# A minibinder on the surface of a BMC domain

The binder covers a stretch of β-sheet on its target, a BMC domain-containing protein from Bacillota, along with a neighboring helix and nearby loops. This surface mixes hydrophobic side chains with charged ones.

Target sequence: MGQAYGFFEIPSVTAAVVAVDIMCKTAEVEMVTWEKKLGGRLVTIIIRGDVSAVTQAIETAAANGIKKPVAYVVIPSPHEEVLKLVNNSANRIA

Starting binder sequence: SEEEKLRILGQILARWELGDAVESKEIDDEEKVKEAIKKFGSMPYKSIEEMIKIIKEAKKELEEEQ

Predicted structure:
Amino acid sequence: MGQAYGFFEIPSVTAAVVAVDIMCKTAEVEMVTWEKKLGGRLVTIIIRGDVSAVTQAIETAAANGIKKPVAYVVIPSPHEEVLKLVNNSANRIA
Amino acid sequence: SEEEKLRILGQILARWELGDAVESKEIDDEEKVKEAIKKFGSMPYKSIEEMIKIIKEAKKELEEEQ
């Protein structure tokens, strides 16, 4: 069975670290990877877990973080091409 | 809605893939990357397959310009 994936994009590394802390304290989710772009000025966090846990983690971090996210979305069962992109990122930081 | 989710995902992945192209270069051309990300991140995608194809083609174009 596939897990839900949460994508959370925020405009600084510091804000991203705070957001991940909130996500992990809010629900049982696993950080899959993150991508730091534009010299750390654009960070995308990817988490996974049950759809309700991922949704709660993402929404709580969006509401309670130190900066407003650029975008976020929860995808209950990502297309295989999306998963390839996520897995390539995860492999690069492993 | 599913349409909104697809649009948001496409914008995130466009910024992901196009930003990756800039990170692979030693040239500081952030304004070009920002413009490309804005353009492709706002396009109305009809399917996940179309979205991925368009983003990959945009990434190749950007890498070839440098």
């Amino acid at each position: 069975m596939g897990q839900a994936y949460g994508f959370f994009e925020i405009p600084s590394v510091t804000a991203a670290v705070v957001a991940v802390d909130i996500m992990c304290k809010t629900a049982e989710v696993e950080m899959v990877t993150w991508e730091k772009k534009l010299g750390g000025r654009l960070v995308t966090i990817i988490i996974r877990g049950d759809v309700s846990a991922v949704t709660q983690a993402i929404e709580t971090a969006a509401a309670n973080g130190i900066k407003k996210p650029v975008a976020y979305v929860v995808i209950p069962s990502p297309h295989e091409e999306v998963l390839k992109l996520v897995n390539n990122s995860a492999n690069r930081i492993a | 809605s599913e349409e909104e989710k697809l649009r948001i995902l496409g914008q995130i992945l466009a910024r992901w893939e196009l930003g990756d192209a800039v990170e692979s270069k030693e040239i500081d051309d952030e304004e070009k990357v920002k413009e490309a990300i804005k353009k492709f991140g706002s396009m109305p995608y009809k399917s996940i397959e179309e979205m991925i194809k368009i983003i990959k083609e945009a990434k190749k174009e950007l890498e070839e310009e440098q």

The binder has 66 residues. Its first helix lies across target Phe7, Ile46, Val73 and Ile75, its second passes target Arg41, and its third meets target His79 and Glu81. Below, the target's residues are always identified as such, and all others belong to the binder.

Every structure and binding outcome here comes from computational prediction, and none has been measured. Each mutant is built from, and compared with, the working design, meaning the best one so far.

## Around target Leu38 and Arg41

Could Gly19→Tyr with Ile52→Leu boost the binder's predicted affinity? Yes, the predicted gain is large, and both substitutions enter the working design. Gly19, in the first helix, only grazes target Lys37, whereas tyrosine lies against target Lys37, Leu38 and Leu42. Glu30 also gains contact with target Leu38. In the third helix, Leu52 meets target Glu81 as isoleucine does. Burial of hydrophobic surface by the ring is the likeliest explanation, although the two substitutions are not tested apart.

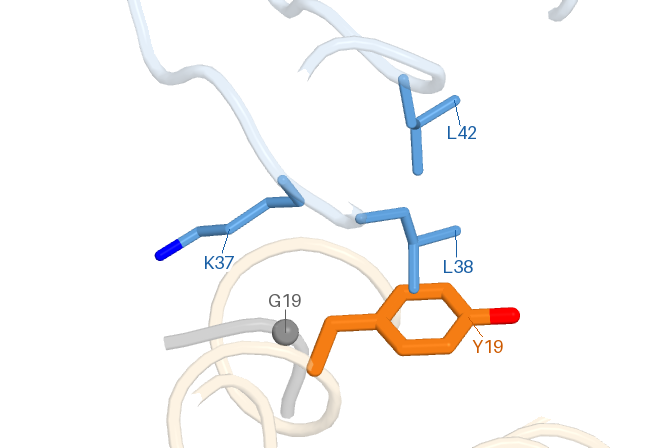
Gly19→Tyr beside target Lys37, Leu38 and Leu42, with the old side chain gray, the new one orange and target residues blue. Each close-up shows one of several predicted models, with close polar atoms joined by dashes; some don't hold up in repeat predictions, and the text doesn't count them.

Would you expect Tyr19→Leu, Glu30→Ile and Leu52→His to push affinity up or down? Down, and steeply, in the prediction. Leu19 keeps target Lys37 and Leu38 but falls short of target Leu42. Ile30, in the second helix, gives up the salt bridge to target Arg41, while His52 still rests against target Glu81. Lost reach and lost charge may both contribute.

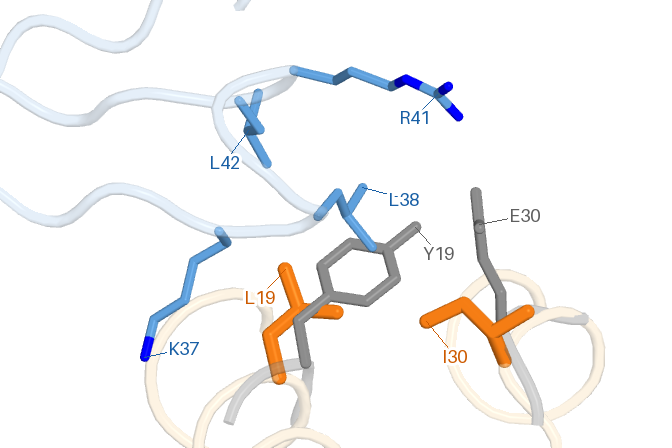
Tyr19→Leu and Glu30→Ile with target Lys37, Leu38, Arg41 and Leu42.

Does combining Arg15→Lys, Tyr19→Ile and Glu30→Pro weaken or strengthen predicted binding? It greatly weakens it in the model. Lys15 preserves the salt bridge to target Glu9, but neither it nor Ile19 touches target Leu42 as the old residues do. Pro30 has no lasting contact with the target, and proline can also disturb a helix.

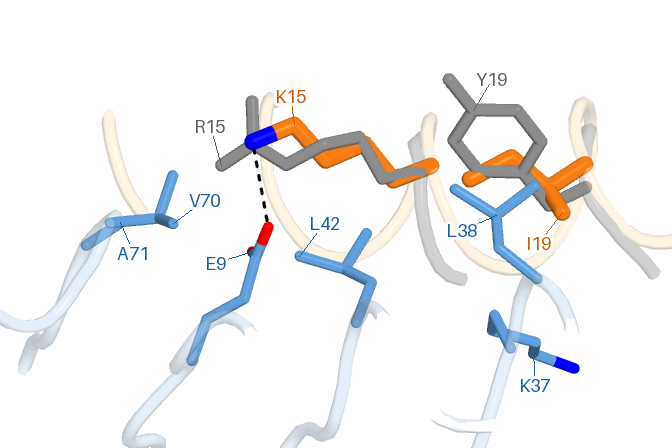
Arg15→Lys and Tyr19→Ile near target Glu9, Lys37, Leu38 and Leu42.

Could Glu30→Arg alone improve modelled binding? No, predicted binding falls sharply. Glutamate leans on target Leu38 and pairs with target Arg41. Arginine loses these interactions and sets a positive charge beside the target's own, which suggests that this spot rewards complementary charge.

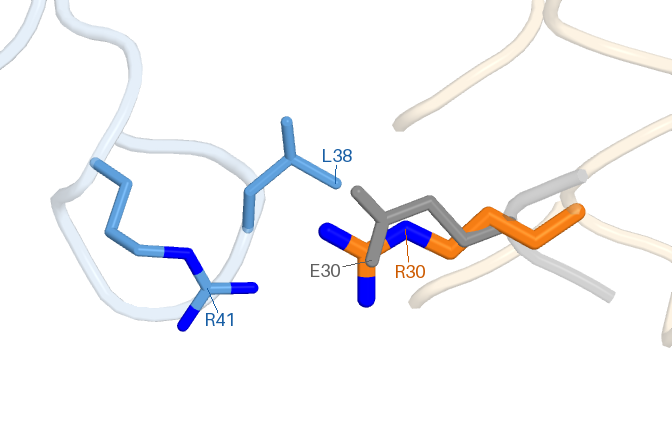
Glu30→Arg beside target Leu38 and Arg41.

## The sheet and its borders

Which way do Ile8→Phe, Ile12→Phe and Glu49→Asn move the computed affinity? Far down, according to the model. In the working design, Ile8 sits on target Val73, Ile12 sits on target Ala71, and Glu49 hydrogen-bonds to target His79. The mutant cannot be placed reliably on the target, so its contacts are unknown. The rings may be too bulky for the space between helix and sheet.

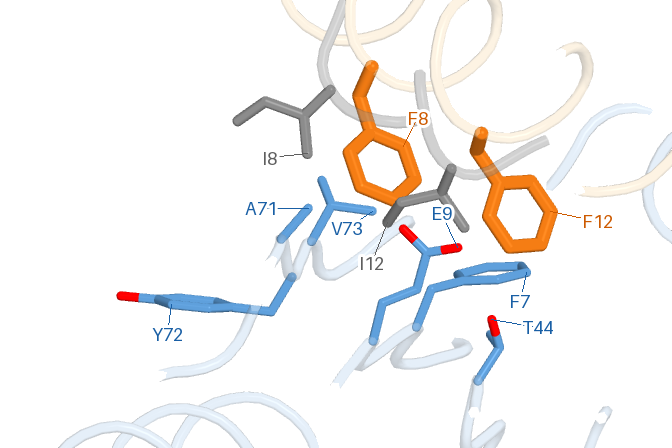
Ile8→Phe and Ile12→Phe with target Phe7, Ala71, Tyr72 and Val73.

Do Lys5→Ala, Glu23→Asp and Ile48→Ala weaken or strengthen modelled binding? They are predicted to strengthen it, and all three are carried forward. Ala5 loses lysine's hydrogen bond to the backbone of target Val74, and Ala48 keeps target His79 but leaves target Val82. Asp23, like glutamate, lies against target Lys37 and hydrogen-bonds to the backbone of target Leu38. Meanwhile Leu9 and Leu52 reach target Val82, and Val22 reaches target Leu38. Shorter side chains may let their neighbors settle closer, but no single substitution can take the credit.

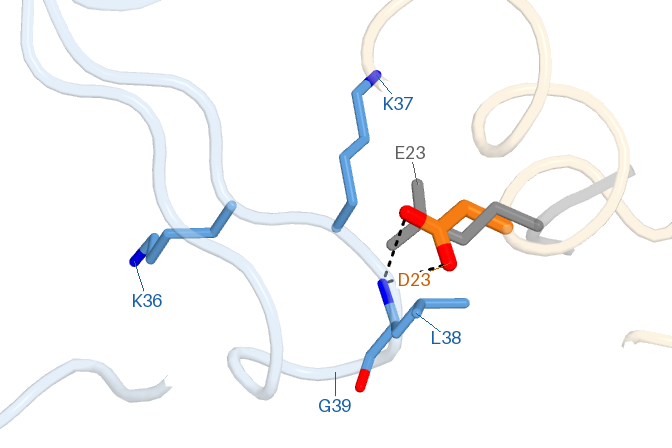
Glu23→Asp beside target Lys36, Lys37, Leu38 and Gly39.

Could Glu30→Lys raise the expected affinity? No, it lowers the predicted affinity. Like arginine, lysine loses contact with target Leu38 and turns the salt bridge with target Arg41 into a meeting of like charges. Both single substitutions support the inference that an acid suits position 30.

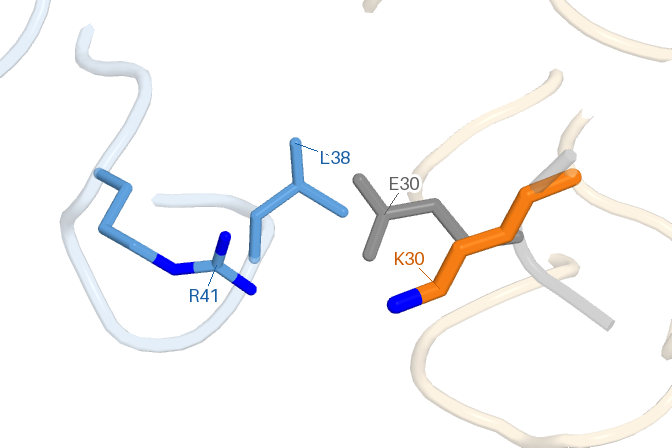
Glu30→Lys beside target Leu38 and Arg41.

## The target's helix and the loop across the site

In your view, do Glu17→His, Glu49→Asp and Leu52→Arg send predicted affinity up or down? Down, by a wide computed margin. Position 17 trades contact with target Leu85 for a hydrogen bond to target Ser89, and Asp49 loses an already faint touch on target His79. Arg52 leaves target Glu81 and Val82 and merely brushes target Leu85. It forms no salt bridge with target Glu81, so a nearby opposite charge does not guarantee a pairing.

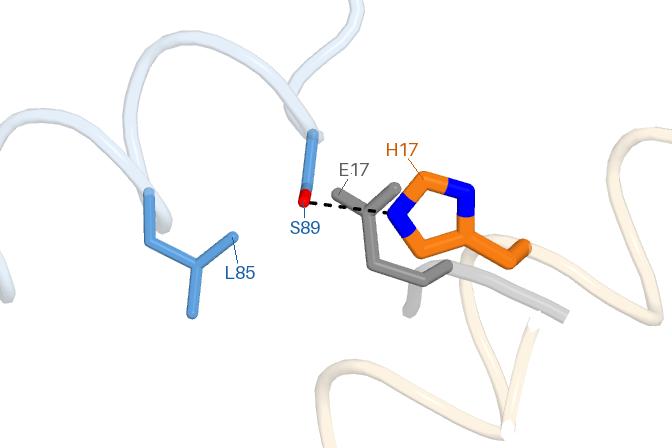
Glu17→His with target Leu85 and Ser89.

Is modelled binding weaker or stronger with Ile8→Thr, Asp23→Glu and Asp29→Ser? Much weaker, the prediction says. Thr8 still meets target Val73, Glu23 keeps the hydrogen bond to the backbone of target Leu38, and loop position 29 stays clear of the target. These contacts explain little. Elsewhere, Tyr19 loses target Lys37, and Val22 and Glu30 lose target Leu38, perhaps reflecting a shifted fit around that loop.

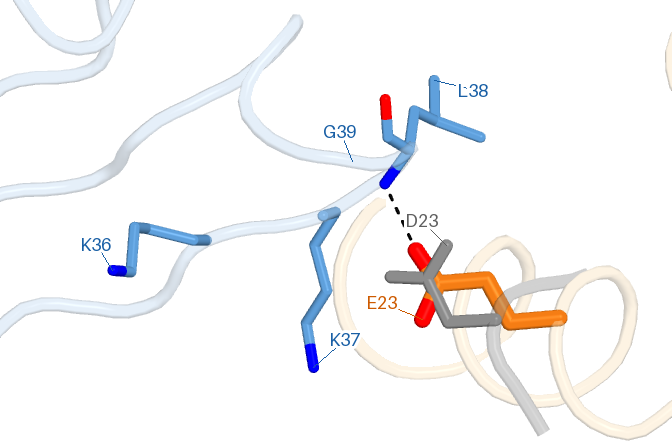
Asp23→Glu beside target Lys36, Lys37, Leu38 and Gly39.

## Between target Val73 and Val82

Might Leu9→Phe with Leu52→Arg boost predicted binding? No, it is computed to drop heavily. Leu9, in the first helix, nestles among target Phe7, Val73, Ile75 and Val82. Phenylalanine gains target Leu85 but loses target Val73. Arg52 again abandons target Glu81 and Val82, so the ring cannot be blamed alone.

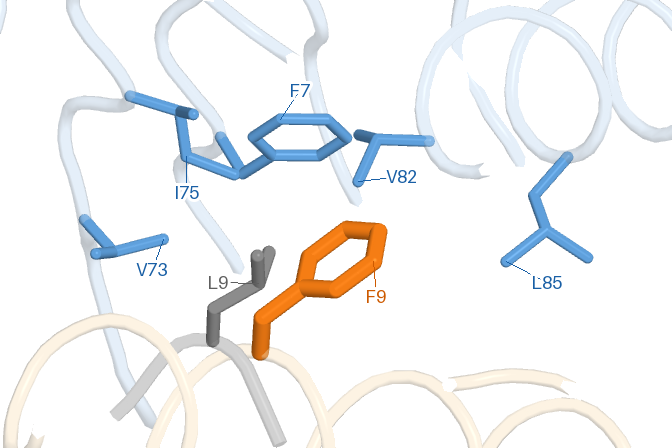
Leu9→Phe among target Phe7, Val73, Ile75, Val82 and Leu85.

Where would you expect Ile12→Asn, Ala48→Thr and Leu52→Tyr to take affinity, up or down? A long way down, as modelled. The old residues touch target Ala71, His79, Glu81 and Val82, but the mutant yields no trustworthy arrangement for comparison. A polar asparagine facing the sheet, or a bulky ring at position 52, could be responsible.

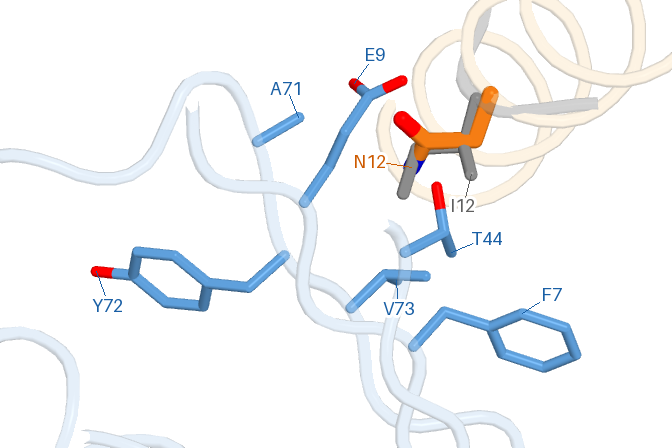
Ile12→Asn near target Phe7, Ala71, Tyr72 and Val73, with the mutant overlaid on the earlier design's pose.

Do Ala5→Tyr, Leu9→Val and Leu52→Val loosen or tighten computed binding? They are predicted to loosen it greatly. Tyr5 lies against target Val73 and Ile75, which alanine only skims. However, Val9 no longer reaches target Phe7, and neither valine reaches target Val82. Leucine's extra length probably helps to fill this hydrophobic patch.

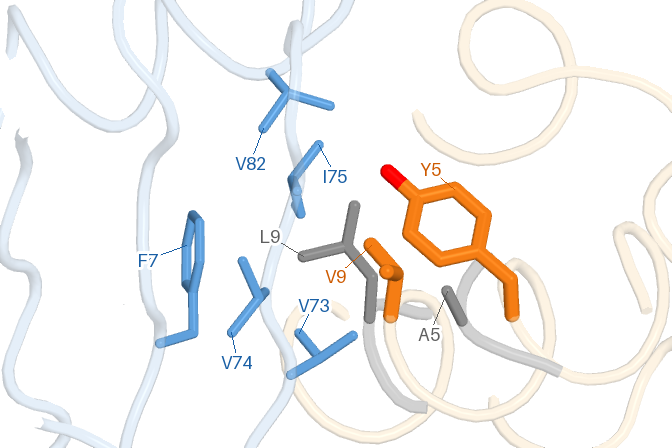
Leu9→Val and Ala5→Tyr with target Phe7, Val73, Ile75 and Val82.

Could Ala5→Ser by itself increase the modelled affinity? No, the predicted affinity declines. Serine skims target Val73 and Ile75 much as alanine does, and comes near target Val74 without forming a hydrogen bond. The contacts offer no clear cause, though serine's lower preference for helices may play a part.

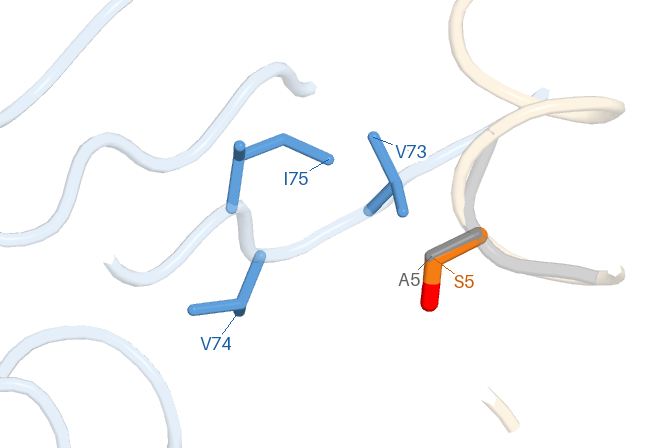
Ala5→Ser beside target Val73, Val74 and Ile75.

What is your guess for Ala5→Lys, Val33→Ile and Ala48→Ile: higher or lower predicted affinity? Far lower, in the model. Lys5 recovers its hydrogen bond to the backbone of target Val74, Ile48 meets target His79 as alanine does, and position 33 stays off the target. Yet Leu9 loses target Val82, Glu17 loses target Leu85, and Glu30 loses target Leu38. This fits the idea that small residues at 5 and 48 help others to seat, although Ile33 may share the responsibility.

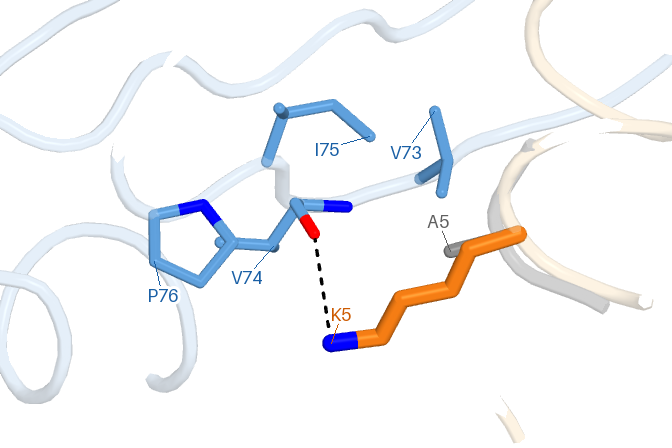
Ala5→Lys beside target Val73, Val74, Ile75 and Pro76.

## Around target Lys37 and behind the binding face

Do Asp23→Leu, Lys38→Gly and Pro44→Ser weaken or strengthen predicted binding? They weaken it severely in the computed complex. Leucine's side chain cannot hydrogen-bond to the backbone of target Leu38, and it also loses target Lys37. Binder positions 38 and 44 have no persistent target contact before or after, though glycine could destabilize the second helix.

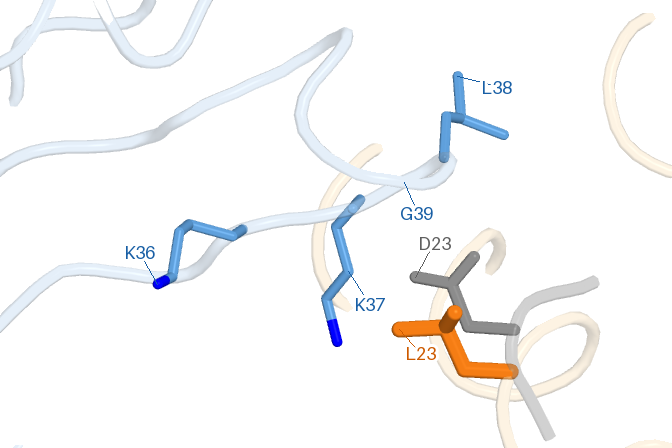
Asp23→Leu beside target Lys36, Lys37, Leu38 and Gly39.

Could Pro44→Val enhance the expected binding? Yes, predicted binding improves, and valine joins the working design. Neither residue at this loop position stays in touch with the target. Elsewhere, Trp16 and Asp20 settle against target Lys37 and Glu49 regains its hydrogen bond to target His79, while Glu17 loses target Leu85 and Val22 loses target Leu38. The effect seems indirect, possibly through the way the loop positions the helices.

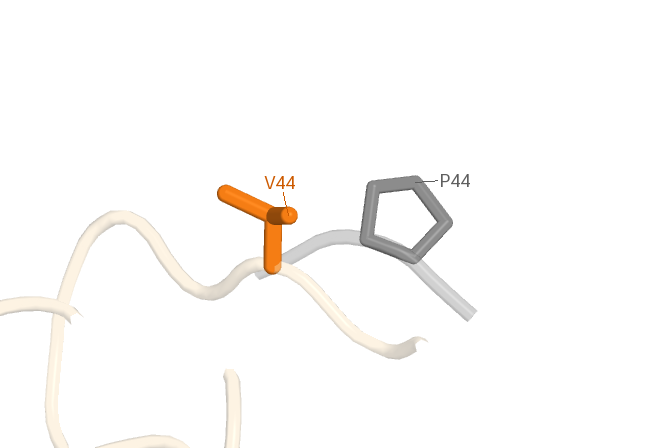
Pro44→Val, with the old binder overlaid on the new pose and no target residue near enough to draw.

Does the set Leu9→Trp, Arg15→Ile and Trp16→Tyr weaken or strengthen modelled binding? It is predicted to weaken it greatly, and no dependable bound structure emerges. In the working design, Trp16 spans target Glu35, Lys37, Ile46, Leu85 and Ser89, a surface that tyrosine may cover less well. Ile15 cannot form arginine's salt bridge with target Glu9, and Trp9 may overfill leucine's niche.

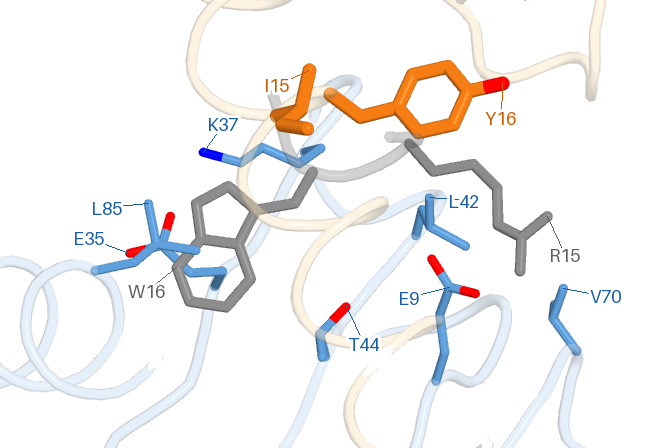
Trp16→Tyr and Arg15→Ile near target Glu9, Glu35, Lys37, Leu42 and Leu85, with the mutant overlaid on the earlier design's pose.

## The whole interface

The best design overall is the Pro44→Val mutant, which also carries Lys5→Ala, Gly19→Tyr, Glu23→Asp, Ile48→Ala and Ile52→Leu. It is predicted to bind far better than the starting design, and its interface is modelled with confidence.

Final binder sequence: SEEEALRILGQILARWELYDAVDSKEIDDEEKVKEAIKKFGSMVYKSAEEMLKIIKEAKKELEEEQ

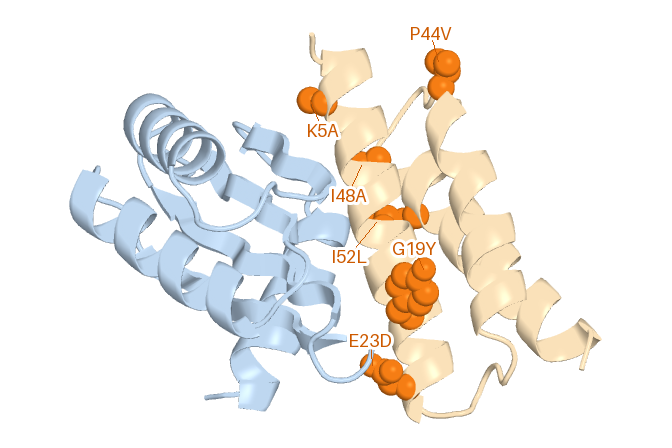
The final complex, with the target pale blue, the binder pale orange and the side chains that differ from the start as orange spheres.

The predictions favor medium-sized aliphatic side chains over the target's sheet and adjoining helix: Ile8, Leu9, Ile12 and Leu52, with both leucines reaching target Val82. They favor aromatic rings farther along the first helix, with Trp16 spanning sheet and helix and Tyr19 reaching target Leu42. Alanine appears to suit positions 5 and 48, and valine is preferred to proline at loop position 44.

The favored polar partners are Arg15 for target Glu9, Asp20 for target Lys37, Asp23 for the backbone of target Leu38, Glu30 for target Arg41 and Glu49 for target His79.

Single substitutions argue against a positive charge at position 30 and serine at position 5. Less certainly, because the changes come in groups, the predictions also disfavor rings at 8, 9 and 12, aliphatic replacements for Tyr19, leucine at 23, and charged, aromatic or shorter side chains at 52.